The target is an N-acetyltransferase from Paenibacillaceae.

Target sequence: MILYKSDETPSLEEVIALYNKAGLRRPDDERRMNLMLKHANVKISAWHNGKLVGFLRAFTDYCFDCYLNDLAVDPEYQGRGIGKAMVAHLKEQLEKDTLVFLISAPESKPFYKKIGFSHFTDIEDTWRQMIE

Starting minibinder sequence: SQEEEIRAAISRFMSQFKEMLAIAGRLNKSDDPAERAALDAEFDAAMEEMERLIREAPEESKEAGRSMRHGAVKLLQRVDPDSKYKDWR

This is the structural model for those sequences.
């Protein structure tokens, strides 16, 4: 059973381990990583038996926009709907008519298309979804 | 309040970021060298404005601005490999 949390920040070590497993490249500068975690105003984590298996980091102005910056799922837990569920939890925190937008890695394009995002610009790596 | 200032800064970053993404989108579909040069200049101006917004923003909001700036530059690199930002890290 996957447990989702939005009011807690995972430890830096847990996030680094997840990012490394998921292939997310981030600076190995611990100070910069702490700032990223501290100042993100939307954080959603997914847990299995106390292990961090998914993490979503985003910025919102609490008015009309949300930029989804990071979405990581442990490769051993992919195919279980964890990424989709974390995006659903993000959308639950946002008001109606909020624009969620992001820039994807090329390999993630099928995922965002499948969960209902549209292209934001003519570049196929840019995605948007309006919260209804 | 400080919280309102942080939210306002993030909102300004969002607006500037979307403008930068739109410029990259126009570059992606343009084959006209003169148009591409003008769009590169527009991106430079948008980058300078983002830098100013980050510099003047509350400390607590600066990481959001830097994250959006990084995303915009990485997208530019994908659509304009000969950009002046080609070696940006």
């Amino acid at each position: 059973m996957i447990l989702y949390k939005s009011d807690e920040t995972p430890s830096l070590e847990e996030v680094i381990a997840l990012y490394n497993k998921a292939g997310l490249r981030r600076p190995d500068d611990e100070r910069r990583m702490n700032l990223m975690l501290k100042h993100a105003n939307v954080k959603i984590s997914a847990w299995h038996n106390g292990k961090l298996v998914g993490f979503l980091r985003a910025f919102t102005d609490y008015c009309f926009d949300c930029y989804l910056n990071d979405l990581a799922v442990d490769p051993e837990y992919q195919g279980r709907g964890i990424g989709k569920a974390m995006v659903a939890h993000l959308k639950e925190q946002l008001e109606k008519d909020t624009l969620v937008f992001l820039i994807s890695a090329p390999e993630s394009k099928p995922f965002y298309k499948k969960i209902g995002f549209s292209h934001f610009t003519d570049i196929e790596d840019t995605w948007r979804q309006m919260i209804e | 309040s400080q919280e309102e200032e942080i939210r306002a800064a993030i909102s300004r970053f969002m607006s500037q970021f979307k403008e930068m993404l739109a410029i990259a989108g126009r570059l992606n579909k343009s084959d006209d060298p003169a148009e591409r040069a003008a769009l590169d200049a527009e991106f430079d101006a948008a980058m300078e404005e983002m830098e100013r917004l980050i510099r003047e923003a509350p400390e607590e909001s600066k990481e959001a601005g830097r994250s959006m700036r990084h995303g915009a530059v990485k997208l530019l690199q994908r659509v304009d490999p000969d950009s002046k930002y080609k070696d940006w890290r």

All structures and outcomes described here are computed predictions, not laboratory measurements.

Problem: How do the binder substitutions Lys29Glu (helix 1) and Arg78Glu (helix 3) fare against the starting design?

Solution: The variant ranks lower, leaving the starting design as the incumbent. Lys29 and Arg78 form salt bridges with target Asp122 and Asp125, respectively. Glutamates put acid beside acid at both sites, probably turning attraction into repulsion.

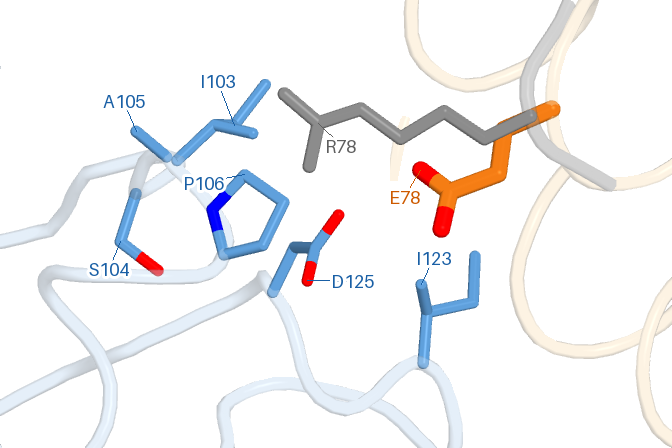
Arg78Glu near target Ser104 and Asp125, with the old side chain gray, the new one orange and target residues blue. The close-ups each come from a single predicted structure, whose polar contacts are dashed; only those that persist from model to model count as bonds in the text.

Problem: What does Ser11Asp with Arg78Ala do?

Solution: The pair is predicted to be very damaging. In helix 1, Asp11 replaces a hydrogen bond to target Asp61 with a like-charge pairing. Ala78 loses arginine's links to target Asp125 and the Ser104 backbone. Either loss could be responsible.

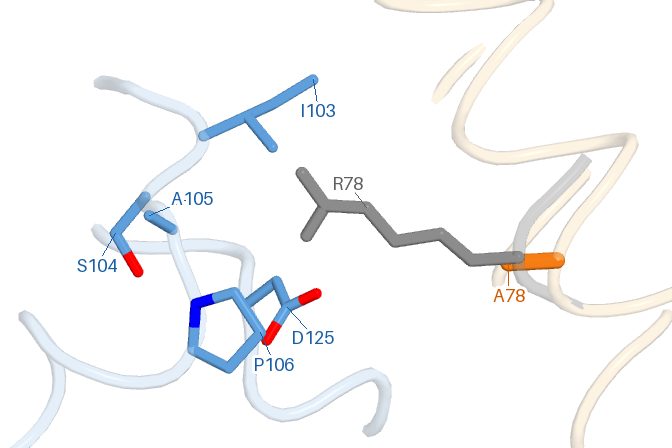
Arg78Ala near target Ser104 and Asp125.

Problem: Where does a variant with Glu60Ala, Glu63Arg and Ser67Val, all in helix 3, rank?

Solution: It ranks much lower. Position 60 lets go of target His39, position 63 loses its salt bridge to target Arg32, and Val67 only grazes target Phe59, against which serine rests. Their individual costs cannot be separated.

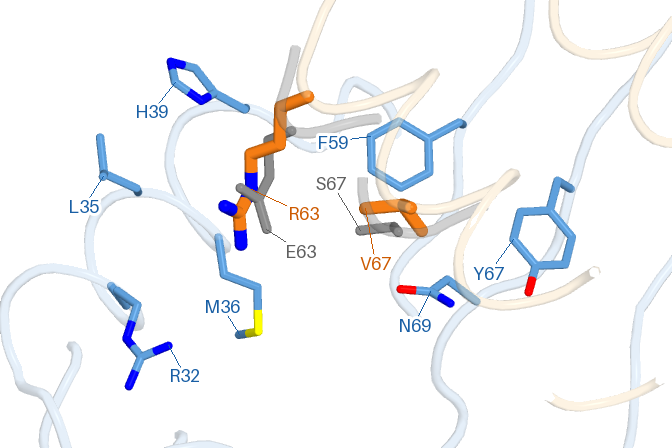
Glu63Arg and Ser67Val near target Arg32, Met36 and Phe59.

Problem: What follows from Arg7Tyr with Glu63Gly?

Solution: Both together are predicted to be tolerated, without displacing the incumbent. In helix 1, Tyr7 keeps contact with target Tyr62 and adds Asp61, while Gly63 gives up the bridge to target Arg32. That bridge may be dispensable, or tyrosine may compensate.

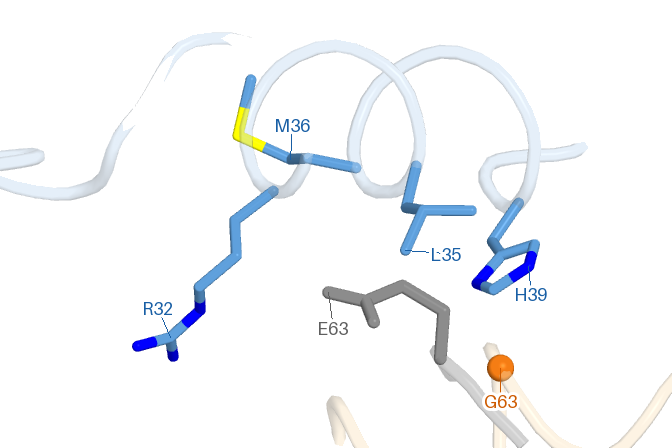
Glu63Gly near target Arg32 and Met36.

Problem: How do Arg7Asn, Met68Leu and Leu75His compare with the incumbent?

Solution: They come out far behind in the prediction. In helix 3, Met68 lies against target Phe59 and Tyr67, and Leu75 against target Ile103, Ile123 and Thr126. The variant cannot be placed reliably, so disruption of this largely hydrophobic packing is only an inference.

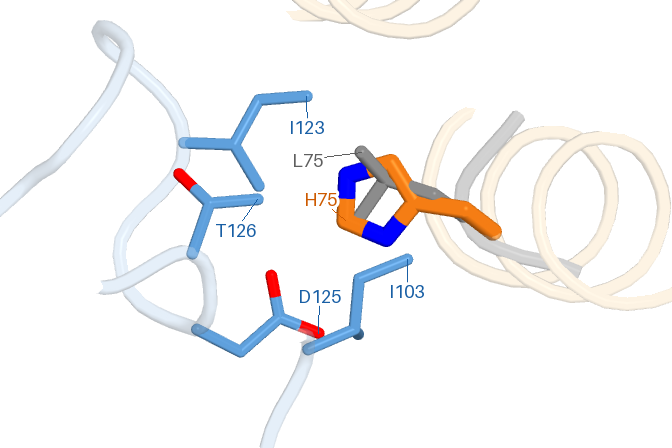
Leu75His near target Ile103, Ile123 and Thr126.

Problem: What is the effect of Glu63Ala plus Ala64Thr?

Solution: It is computed to be strongly unfavorable. Ala63 loses target Arg32 and Met36, while Thr64 still meets target Phe59. Since an earlier variant tolerates losing Glu63, crowding by the branched threonine is plausible, though unproven.

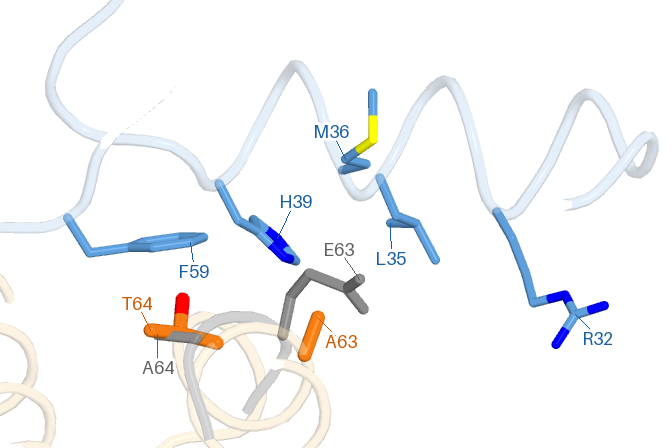
Glu63Ala and Ala64Thr near target Arg32 and Phe59.

Problem: How do Ala24Asp, Glu60Asn and Glu63Gln perform?

Solution: They are predicted to diminish binding. Asn60 lacks the backbone hydrogen bond with target His39, and neutral Gln63 cannot form a salt bridge with target Arg32. Position 24, in helix 1, only brushes target Ile123 either way.

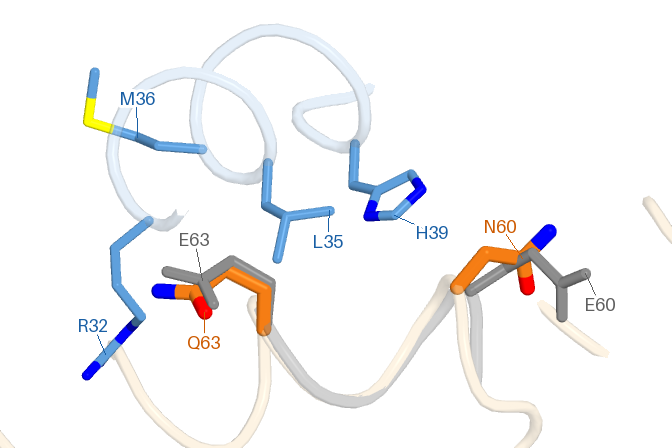
Glu63Gln and Glu60Asn near target Arg32 and His39.

Problem: What happens when Glu63Ala accompanies Leu75Tyr?

Solution: The variant ranks far lower. Tyr75 gains a hydrogen bond to the backbone of target Glu124, but the bridge to target Arg32 disappears, and binder Met14, Leu21 and Asn28 lose packing against target Phe101, Phe120 and Ile123, respectively. The larger ring may push helix 1 away.

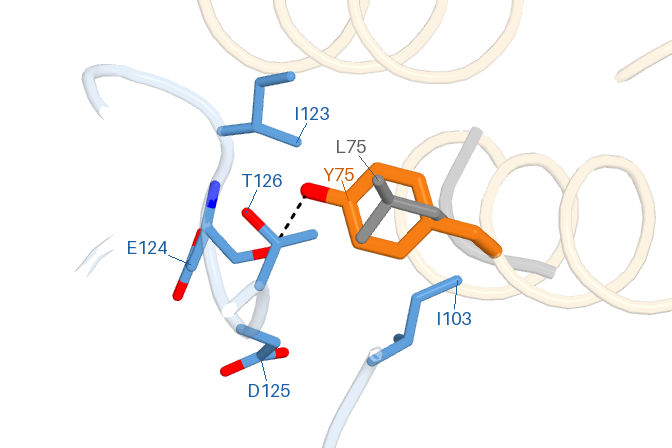
Leu75Tyr near target Ile103, Ile123 and Glu124.

Problem: What do Lys18Met, Glu60Ser and Ser67Trp yield?

Solution: Predicted binding diminishes sharply, and no dependable binding geometry emerges. In helix 1, Lys18 pairs with target Asp65 and lies against Phe101 and Phe120. Methionine cannot supply that charge, and tryptophan may be too bulky beside target Phe59.

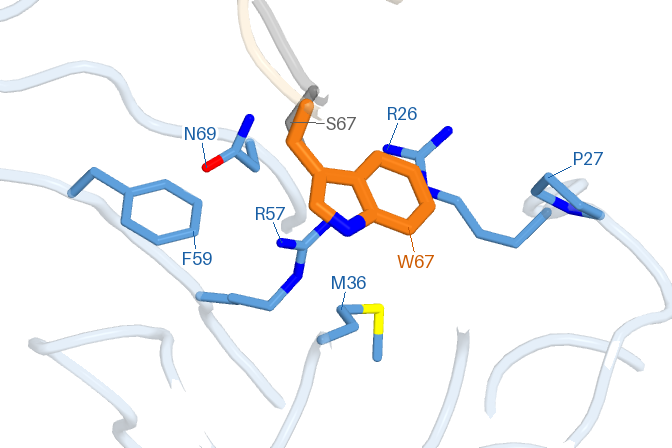
Ser67Trp near target Arg57, Phe59 and Asn69.

Problem: How does Leu21Thr with Met68Lys fare?

Solution: This is computed to be highly unfavorable, with the binder's placement uncertain. Leu21, in helix 1, normally covers target Phe120, and Met68 covers target Phe59 and Tyr67. Polar or charged replacements probably suit these aromatic surfaces poorly.

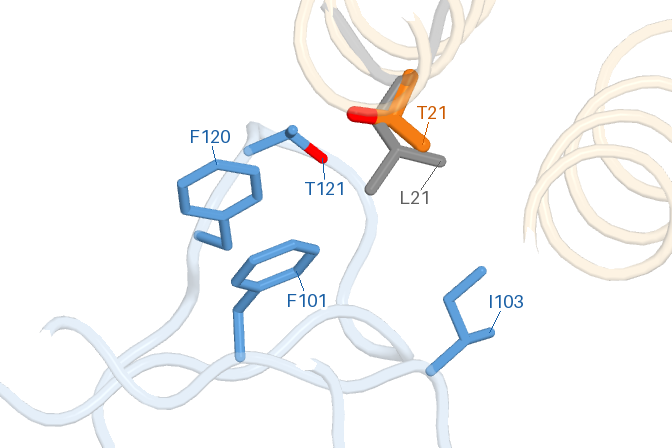
Leu21Thr, laid onto the incumbent's pose, near target Phe101 and Phe120.

Problem: Where do Ser67Asp and Met68Phe place the binder?

Solution: It comes out far behind in the prediction. Asp67 gains a salt bridge to target Arg57, and Phe68 retains target Phe59 and Tyr67, but binder Met14 loses both rings. A rigid phenylalanine may disturb packing that flexible methionine allows.

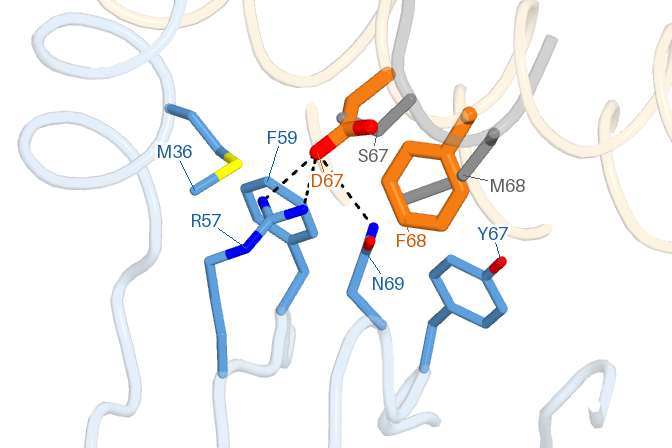
Ser67Asp and Met68Phe near target Arg57, Phe59 and Tyr67.

Problem: What results from Leu21Tyr and Lys29Asp?

Solution: They are predicted to be severely damaging. The modelled arrangement is too doubtful to show why. Tyrosine may crowd target Phe120, while aspartate removes the positive charge that pairs with target Asp122.

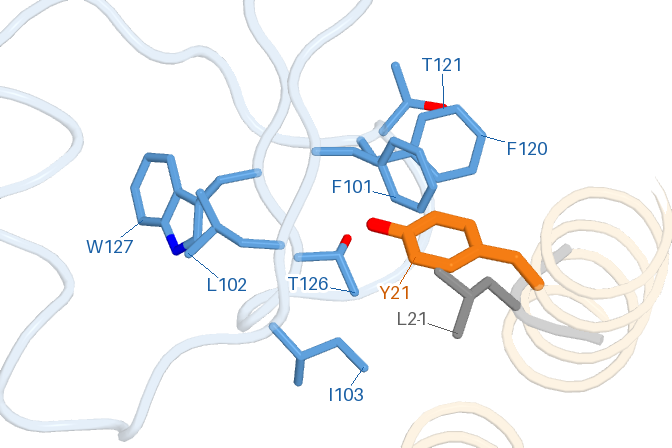
Leu21Tyr near target Phe101, Ile103 and Phe120.

Problem: How do Ile10Phe, Met14Leu and Ala64Ser rank?

Solution: They rank about level with the incumbent, which stays. In helix 1, position 10 shifts from target Asp61 to Asn41 and Phe59, while Leu14 retains target Tyr67 and Phe101. Ser64 adds a hydrogen bond to the target's His39 backbone, but binder Arg78 loses its bond to target Ser104. Gains and losses may cancel.

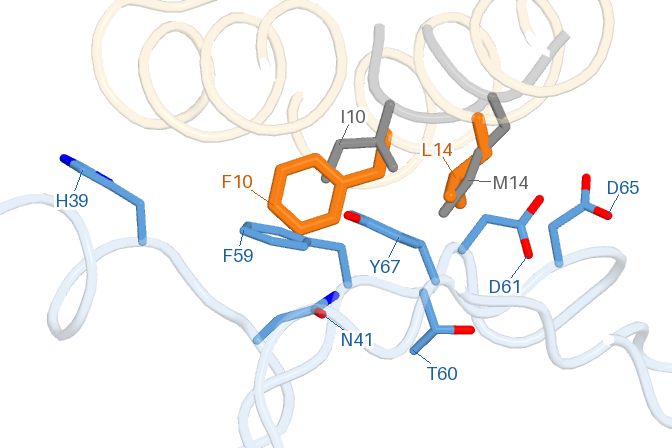
Met14Leu and Ile10Phe near target Asn41, Phe59 and Tyr67.

Problem: What does Phe17His with Leu75Pro produce?

Solution: The variant ranks much lower and has no trustworthy modelled position. Histidine puts a more polar ring where Phe17, in helix 1, meets target Tyr67, Phe101 and Ile103. Proline may both sacrifice leucine's packing and distort helix 3.

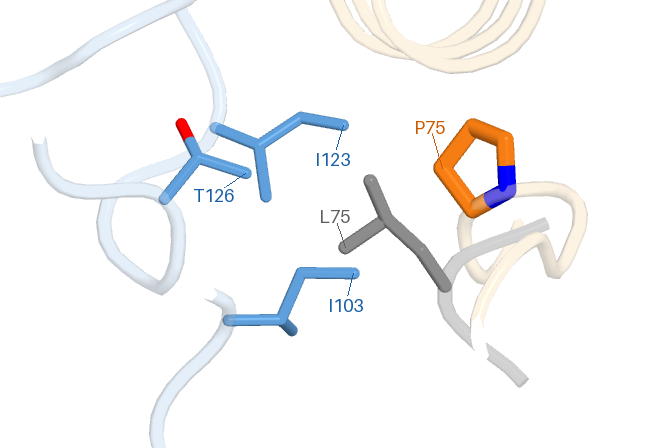
Leu75Pro, laid onto the incumbent's pose, near target Ile103, Ile123 and Thr126.

Problem: What do Gly71Asp and Lys74Gln do in helix 3?

Solution: They are predicted to boost binding, and both enter the incumbent. Gly71 hardly reaches the target, whereas Asp71 hydrogen-bonds to target Tyr67. Nearby, binder Ser67 trades packing against target Phe59 for a hydrogen bond to Asn69. Position 74 has no lasting contact before or after, making Asp71 the likelier contributor, although it is not tested alone.

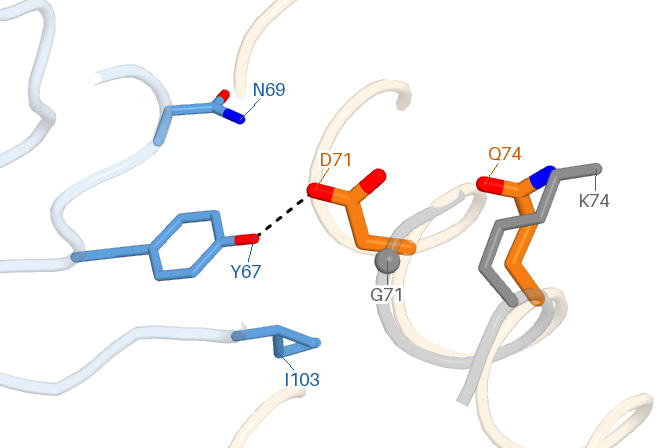
Gly71Asp and Lys74Gln near target Tyr67, Asn69 and Ile103.

Problem: How do Ile10Gly and Met68Tyr compare with this incumbent?

Solution: They are computed to be very unfavorable. Tyr68 keeps target Tyr67 but loses Phe59, and binder Arg7 loses target Tyr62. Position 10 makes only glancing contacts either way, though glycine may destabilize helix 1.

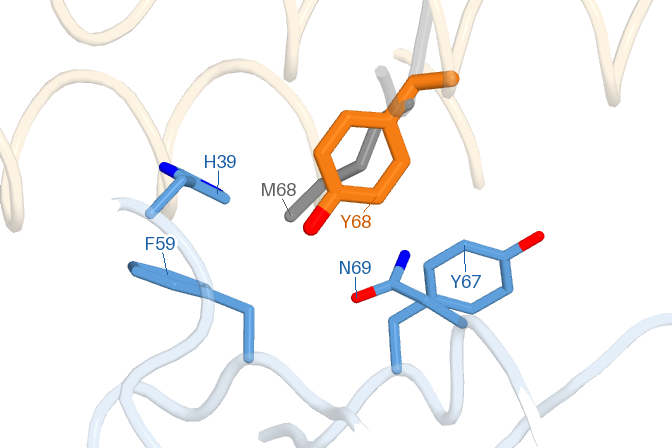
Met68Tyr near target Phe59 and Tyr67.

Problem: What follows from Ala24Leu with Glu60Gly?

Solution: The variant comes out ahead in the prediction and becomes the incumbent. Gly60 sheds packing against target His39 but keeps the backbone hydrogen bond, which needs no side chain. Leu24, like alanine, only skims target Ile123. Binder Asn28 gains a hydrogen bond to the target's Asp122 backbone, but the contacts offer no clear explanation.

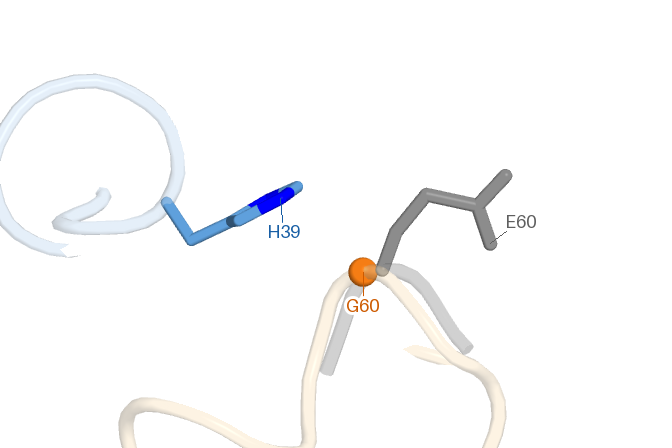
Glu60Gly near target His39.

Problem: How do Ser11Pro and Gly25Ala, both in helix 1, perform?

Solution: They are predicted to diminish binding greatly. Ala25 gains packing against target Thr121, but Pro11 loses the hydrogen bond to target Asp61, and binder Asn28 loses its bond to target Asp122. Proline may also strain the helix.

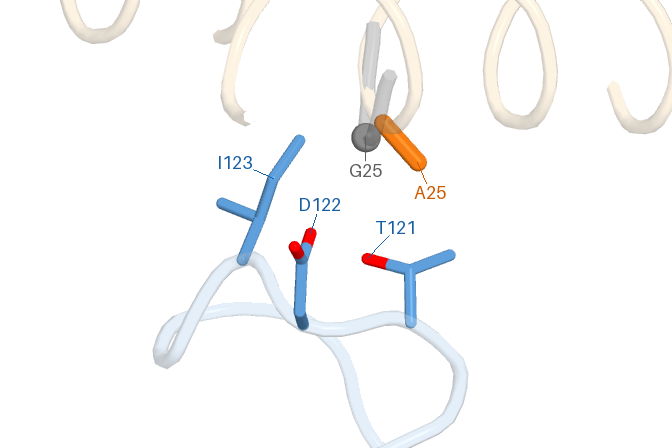
Gly25Ala near target Thr121, Asp122 and Ile123.

Problem: What is the effect of Arg7Leu, Phe17Val and Leu21Met?

Solution: The combination is predicted to be advantageous and is kept. Leu7 loosens contact with target Tyr62, and Val17 retains only target Phe101. However, Met21 extends beyond target Phe101 and Phe120 to Ile103 and Thr126, while binder Asp71 settles against target Tyr67 and Ile103. The smaller valine may make room for these neighbors.

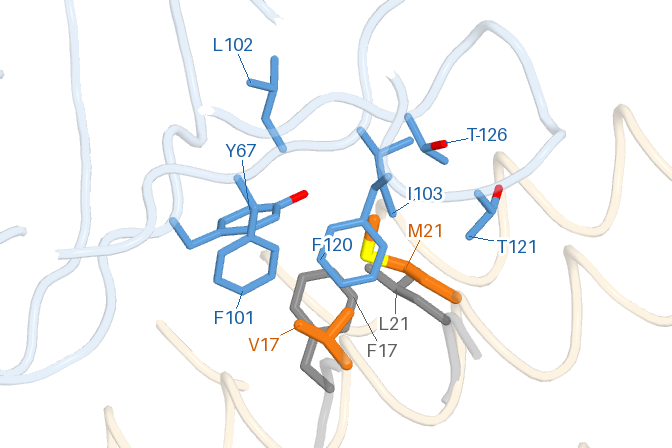
Leu21Met and Phe17Val near target Phe101, Ile103, Phe120 and Thr126.

The best design overall ranks far higher than the start and has a confidently predicted interface. It carries Arg7Leu, Phe17Val, Leu21Met, Ala24Leu, Glu60Gly, Gly71Asp and Lys74Gln.

Final sequence: SQEEEILAAISRFMSQVKEMMAILGRLNKSDDPAERAALDAEFDAAMEEMERLIREAPEGSKEAGRSMRHDAVQLLQRVDPDSKYKDWR

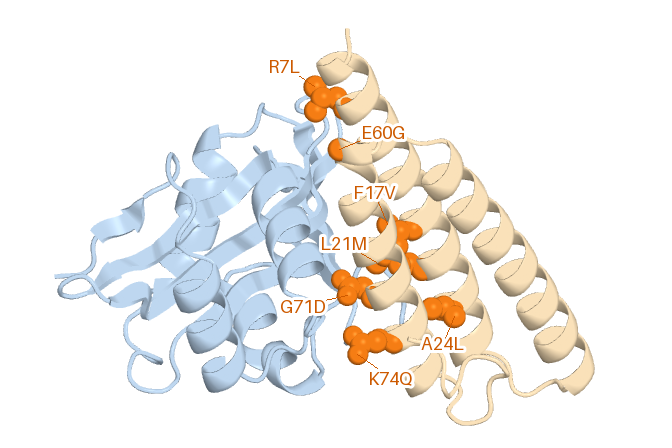
The whole final complex, with the target pale blue, the binder pale orange and side chains that differ from the start as orange spheres.

Because substitutions always come in groups, preferences at single positions are inferred. The predictions favor flexible or aliphatic side chains over the target's hydrophobic surface of Phe59, Tyr67, Phe101, Ile103, Phe120 and Ile123. The binder supplies Met14 (or leucine), Val17 and Met21 from helix 1, and a small residue at 64, Met68, Leu75 and Val79 from helix 3.

Around this core, they favor positive Lys18, Lys29 and Arg78 facing target Asp65, Asp122 and Asp125, with Ser11 and Asp71 hydrogen-bonding to target Asp61 and Tyr67. Glycine suffices at binder position 60, and Glu63 pairs with target Arg32 but appears replaceable in at least one setting.

The predictions disfavor variants that put acids opposite the target's aspartates, prolines within the contacting helices, aromatic rings at binder positions 21, 68 or 75, polar residues at those same sites, or larger side chains in place of Ser67.